# Mutating a minibinder against an oyster C-type lectin domain

The target was a C-type lectin domain-containing protein from Ostreidae, possibly a single domain of it.

Target sequence: MSKNNWTGFVVCVLFSGLIHVQAQPSNACPPYWIHHGLSCYSFITGLLSDWMEAVTFCRDVGAEIVEIQTNEENNFLKNYLLHNHKNADFWVGATDAFEEGHWLWISSQQPVKFTDWAPNEPYQGVGFECMTLTARHGFRWNDENCNHKWGFICKKEAENGGPIIIG

Starting minibinder: MTEEQEKILKSLLKLLEEQLKKYKKRMKETGEKNDPEFKSAIRTAVRIFDVLASASEEDREQYFDKIKSLFKKAKE

Computed backbone of the complex, before any changes:
Amino acid sequence: MSKNNWTGFVVCVLFSGLIHVQAQPSNACPPYWIHHGLSCYSFITGLLSDWMEAVTFCRDVGAEIVEIQTNEENNFLKNYLLHNHKNADFWVGATDAFEEGHWLWISSQQPVKFTDWAPNEPYQGVGFECMTLTARHGFRWNDENCNHKWGFICKKEAENGGPIIIG
Amino acid sequence: MTEEQEKILKSLLKLLEEQLKKYKKRMKETGEKNDPEFKSAIRTAVRIFDVLASASEEDREQYFDKIKSLFKKAKE
């Protein structure tokens, strides 16, 4: 039985995972957000939401619903989900509701260019206009009815781990 | 939805319709795909999402379908 919760890291290494020593508030990310690269990610599973709600929730907490721009980011998300949330599905910030067949990242309004669609996705029928990372596809991309209730991923810039502008 | 939220929603939907009508007219005249009115329409739709986030599931679905229909008509 152990318990290691830490306010700030005071030990270097110990049990994997555990050590987390308390994530020292390196100030890179808020508590319970996962720091990766220049970003912080929150994987929300306790508030199953439709896509519209997920988009708005992320904004309300000062973030955006995740937009996946690179293979590296995509692999990070898939690996994290496989190890930590393997039985849940997650909304991400893409939709083709404004122009069928043309997927758009809603926050940046940029076309989706990098893709990781599951086999035979996206489905070309009406009613499947929002994008998920789907457990049954190893968290490759799937299109779903935007009214379904799923988890979702919020992303924001890390404060102390991001690009530092030193004036 | 509260009465206040319904009024805001009605105003945003009217704005969205106006933006898409302007976009449709300019598309017929120029063929320009990166039209500022289309981008503004998407932003208006996102503002509508914010209003709908506290609405019932049924209202969110109904108005999402309405928004999709407006964008589809603008492309015809």

Every structure and every judgment about binding here came from computation, with no experimental measurement behind it.

## F49->H

Computed binding fell sharply with F49->H, in the binder's helix 2. The phenylalanine had rested against the target's W51, M52 and F98, whereas the histidine variant could not be placed reliably on the target. A smaller, more polar ring was probably a poor partner for this hydrophobic patch. The starting design remained the baseline.

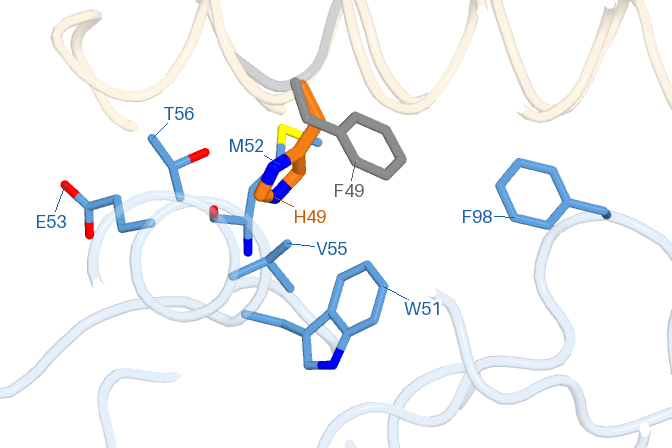
F49->H laid onto the baseline's pose near target W51, M52 and F98, with the old side chain gray, the new one orange and target residues blue. The close-ups each come from a single predicted structure, whose polar contacts are dashed; a bond that most other predictions lack is treated as absent in the text.

## K68->Y

In helix 3, K68->Y was predicted to destabilize the complex severely. The lysine had lain against the target's A97 and E129 and formed a salt bridge with the latter. With tyrosine, no dependable binding mode emerged. Loss of the charge pair may have been responsible, as may the bulk of the ring, and the lysine stayed.

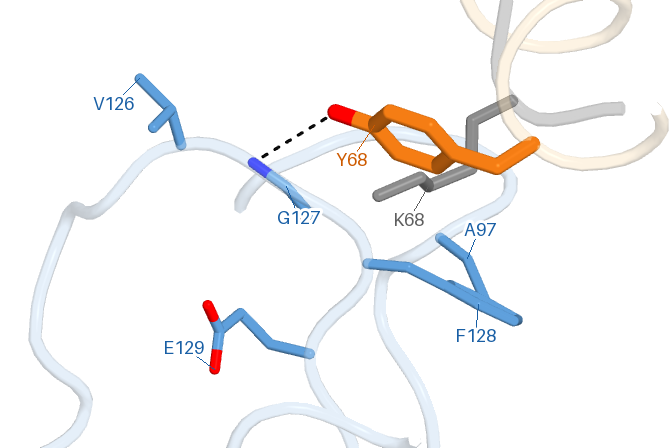
K68->Y with target A97, F128 and E129.

## K75->R

The modelled interaction got stronger with K75->R, near the end of helix 3. Lysine had formed a salt bridge with the target's E99. Arginine gave up that bridge but stayed against E99 and made a hydrogen bond to the backbone of target F98. Its longer reach and several hydrogen-bond donors plausibly suited this loop better. This variant became the baseline.

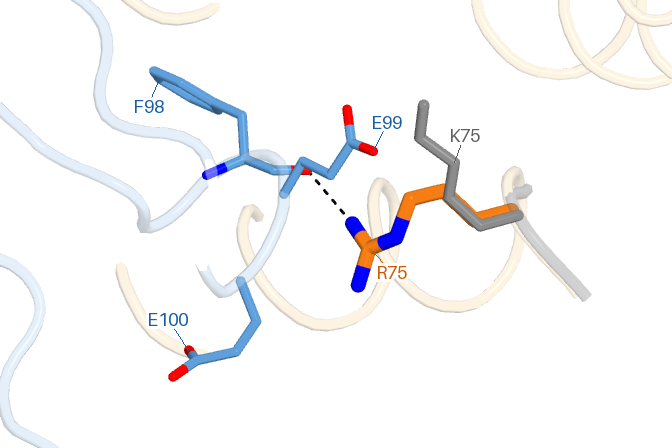
K75->R beside target F98, E99 and E100.

## I42->V

Shortening a helix 2 side chain through I42->V was computed to be favorable. Valine touched the same target residues as isoleucine: F98, L104 and Q109. Elsewhere, binder F38 gained contact with target F98, and binder E57 with target K149. Removing one carbon may have let the helices settle more closely while preserving a hydrophobic contact. The mutation was carried forward alongside K75->R.

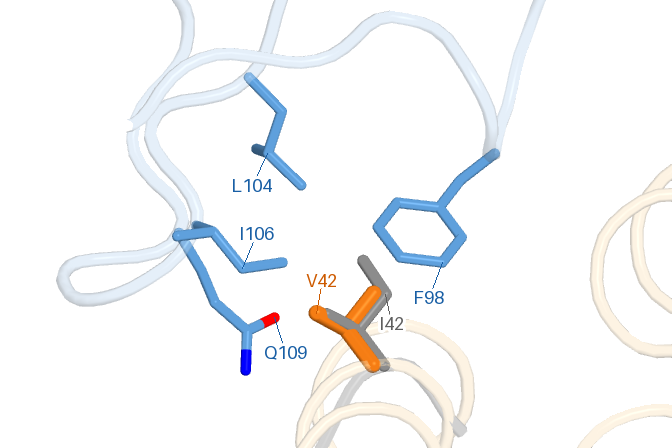
I42->V among target F98, L104, I106 and Q109.

## F64->W

F64->W, in helix 3, left computed binding essentially unchanged. Tryptophan kept the phenylalanine's contacts with target M52, A97 and C146 and also reached W51. The site apparently had room for a larger ring, but the added contact brought no clear benefit, so the baseline kept F64.

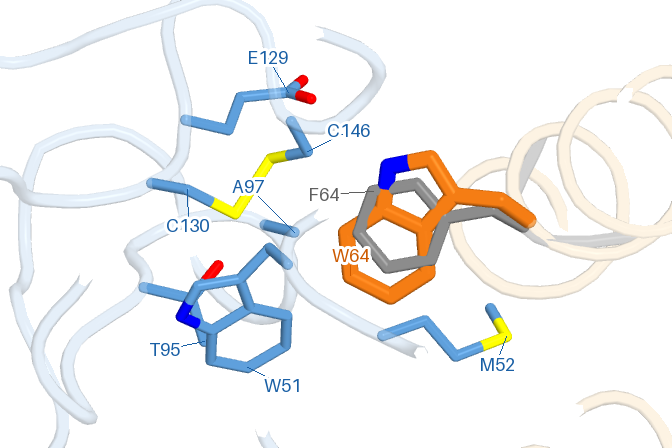
F64->W with target W51, M52, A97 and C146.

## N34->R

The predicted effect of N34->R, in a binder loop, was neutral. Neither side chain engaged the target consistently. The neighboring binder residue K33 gained a salt bridge with target E99, but such pairs often contribute little when water competes for the charges. The mutation was not adopted.

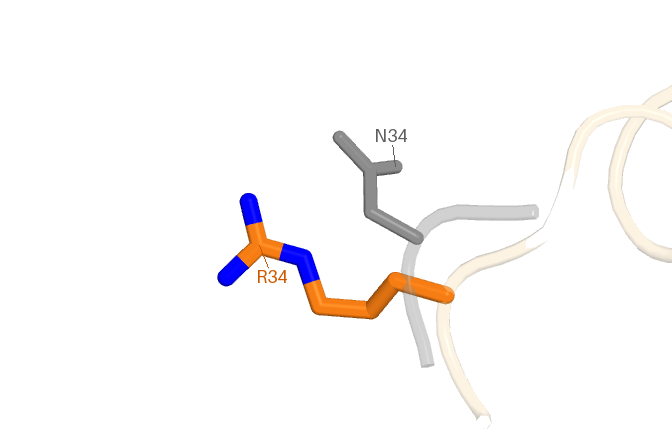
N34->R, with no target residue near enough to be drawn.

## R43->Y

With R43->Y in helix 2, the modelled interaction got weaker. Both arginine and tyrosine only grazed the target's Q109, so the contacts did not explain the loss. The baseline retained R43.

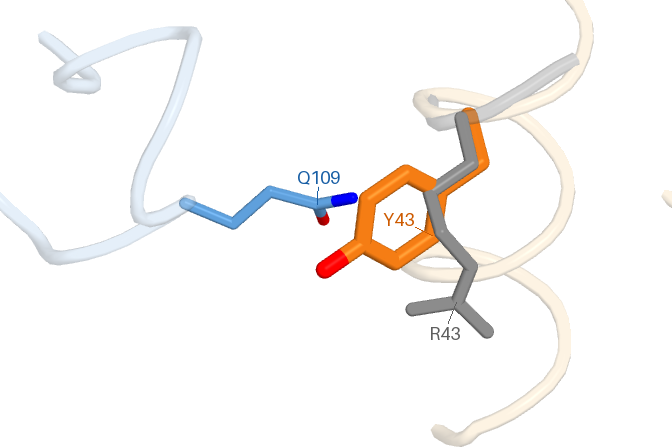
R43->Y next to target Q109.

## I67->R

The helix 3 mutation I67->R was computed to be highly unfavorable. Isoleucine had made only glancing contact with target F98, yet the arginine variant's position on the target became uncertain. A long, charged side chain may have been hard to accommodate beside the hydrophobic part of the interface. The variant was dropped.

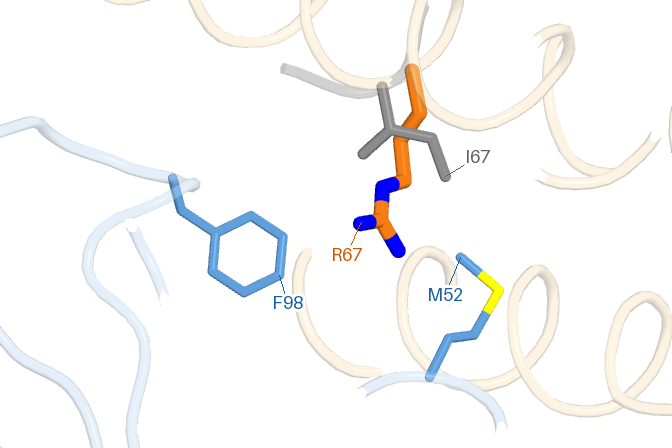
I67->R superimposed on the baseline's pose, with target M52 and F98.

## F49->I

F49->I, in helix 2, had a large negative predicted effect. In the current baseline, phenylalanine contacted target W51 and M52, while isoleucine reached only M52. Binder I67 gained contact with target F98, but binder V46 and E57 lost their packing against target R59 and K149, respectively.

Taken with the histidine result, this suggested that neither a ring nor hydrophobicity alone was enough. Phenylalanine offered a broad, flat, nonpolar surface, and it was kept.

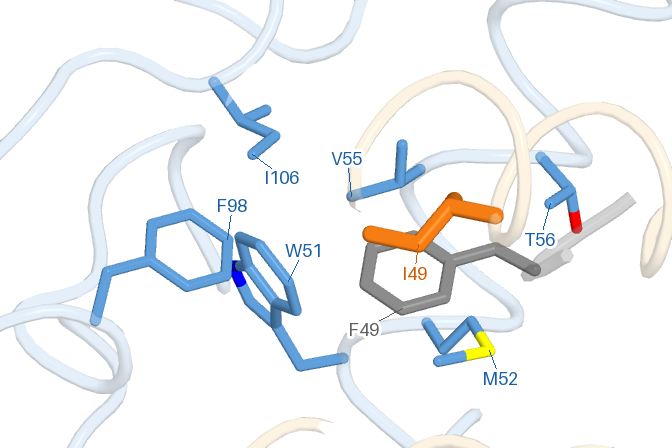
F49->I near target W51, M52, V55 and F98.

## Q5->K

Computed binding held about steady after Q5->K in helix 1. Neither glutamine nor lysine made a lasting contact with the target, consistent with a position outside the interface. The baseline was unchanged.

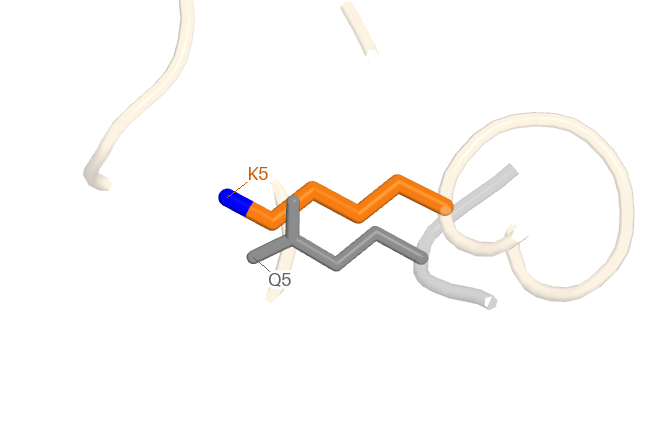
Q5->K, with no target residue within drawing distance.

## I67->W

The modelled interaction became much weaker with I67->W in helix 3. Where isoleucine had just brushed target F98, tryptophan pressed against both A97 and F98, and binder E57 lost its packing against target K149.

More contact at the mutated site was therefore no guarantee of improvement. Arginine and tryptophan differ in chemistry but are both larger than isoleucine, which pointed to limited space as a likely shared problem. I67 stayed.

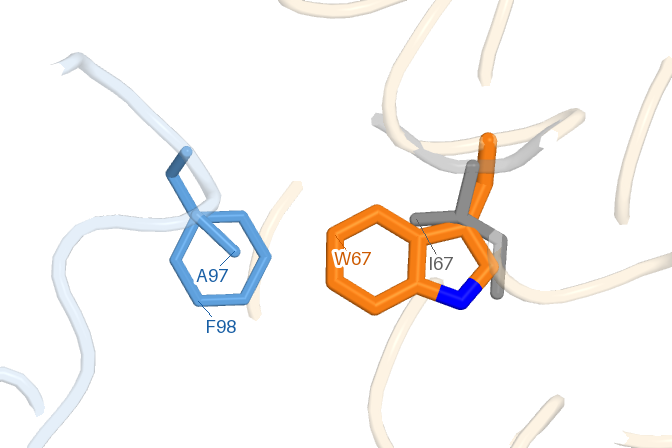
I67->W beside target A97 and F98.

## V46->E

V46->E, in helix 2, was predicted to destabilize the complex. Valine had sat against target R59 and I106. Glutamate kept the I106 contact and formed a salt bridge with R59, but this perhaps failed to repay the cost of placing a charge beside a nonpolar residue. Target R59 also already had an acidic partner in the binder's D50. Valine was retained.

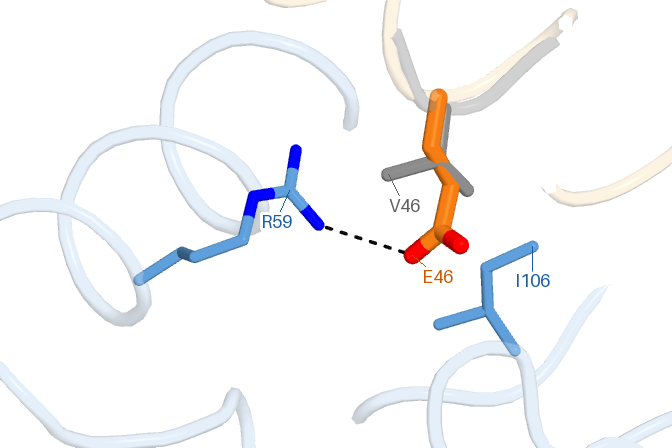
V46->E with target R59 and I106.

## F71->V

Computed binding went down steeply with F71->V in helix 3. The phenylalanine had leaned on target F98, and the valine variant yielded no trustworthy arrangement of the complex. Valine was probably too short to replace the contact between two aromatic rings, and the baseline kept F71.

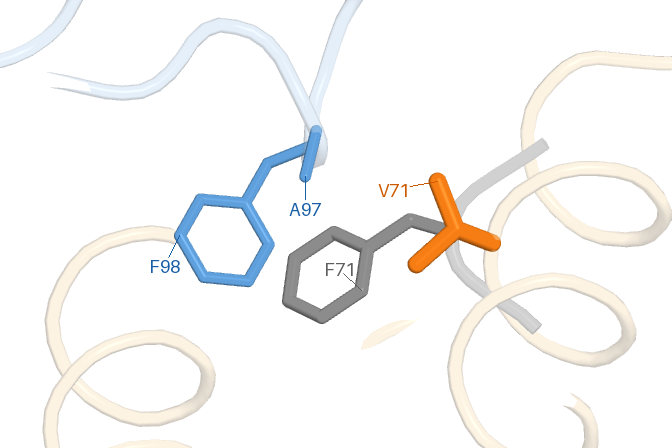
F71->V overlaid on the baseline's pose, with target A97 and F98.

## N34->Y

The loop mutation N34->Y was computed to be unfavorable. Asparagine had lacked a stable partner on the target, whereas tyrosine met target P111, and binder K33 came against target E99. Meanwhile, binder V46 and E57 lost their packing against target R59 and K149. The new loop contacts may have drawn the binder away from a better fit elsewhere. The variant was set aside.

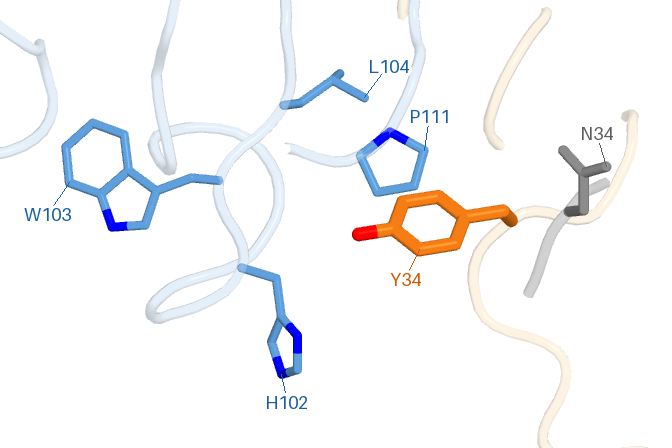
N34->Y near target H102, W103, L104 and P111.

## E57->D

E57->D, in helix 3, was predicted to stabilize the complex. Glutamate had both lain against target K149 and formed a salt bridge with it. Aspartate kept the bridge, lost the packing and sat near the target's acidic D50 and E53.

Nearby like charges would normally be a liability, so the contacts did not readily explain the gain. One possibility was that a shorter side chain sacrificed less flexibility in holding the same salt bridge. This variant became the baseline.

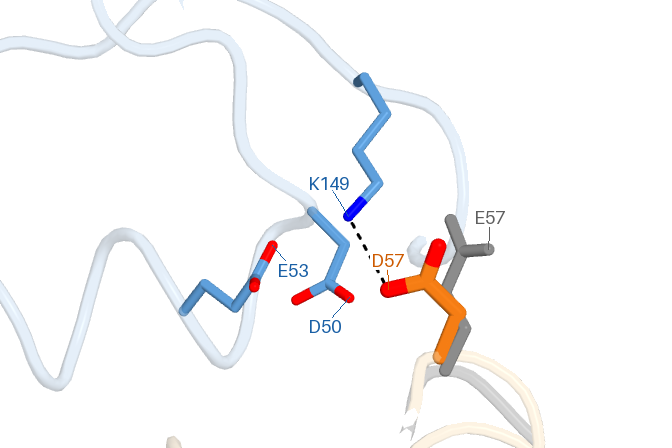
E57->D among target D50, E53 and K149.

## N34->R with D57 in place

On the updated baseline, N34->R again made no appreciable difference to computed binding. As before, neither asparagine nor arginine at this loop position held a steady contact with the target, and the mutation was left out.

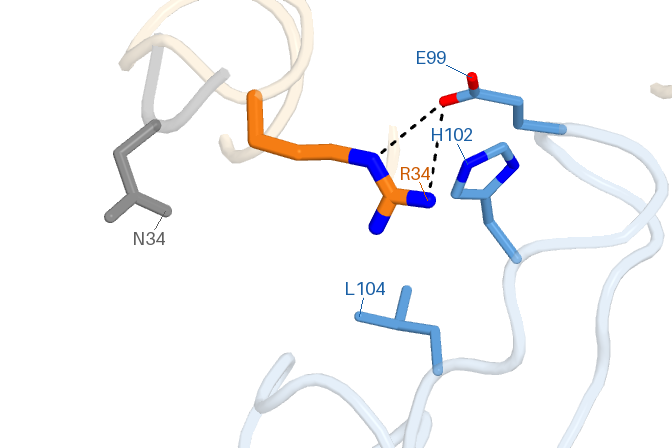
N34->R with target E99, H102 and L104.

## The design with I42->V/E57->D/K75->R

The best design overall carried I42->V/E57->D/K75->R. Its modelled interaction was much stronger than that of the starting design, and its interface was predicted with confidence.

Final sequence: MTEEQEKILKSLLKLLEEQLKKYKKRMKETGEKNDPEFKSAVRTAVRIFDVLASASDEDREQYFDKIKSLFKKARE

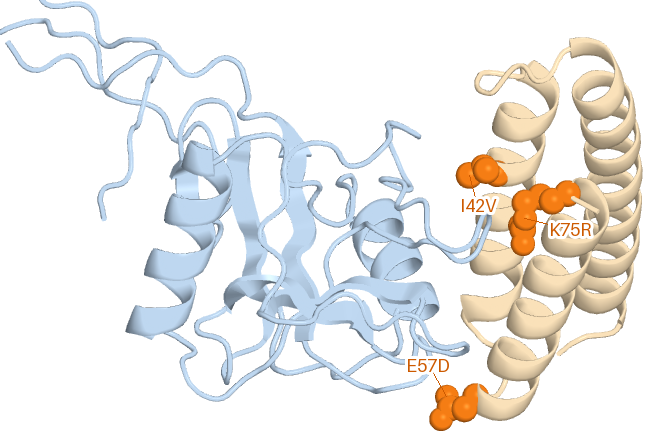
The whole final complex, with the target pale blue, the binder pale orange and the side chains that differ from the start as orange spheres.

## What this target wants from a binder

The predictions favored a hydrophobic face built from helices 2 and 3. Aromatic residues carried it: binder F49 against target W51 and M52, binder F71 against target F98, and binder F64 against target M52, A97 and C146, where tryptophan served about equally well. Valine was the preferred side chain tried at binder positions 42 and 46, facing target L104 and I106, respectively. Binder F38, A45, L52 and A53 completed this face, although they were never varied.

Around it, the predictions favored polar side chains of suitable length: aspartate at 57 for target K149, and arginine at 75 for the backbone of target F98. Lysine at 68, paired with target E129, was strongly preferred to tyrosine. The final model also retained untested salt bridges from binder D50 to target R59 and from binder R60 to target D50 and E53.

The predictions argued against smaller replacements for binder F49 or F71, bulky residues at 67, a negative charge at 46, and tyrosine at 34, 43 or 68. Adding positive charge at 5 or 34 made no clear difference. Every predicted gain came from keeping the chemical class of an interface residue while adjusting its size or reach.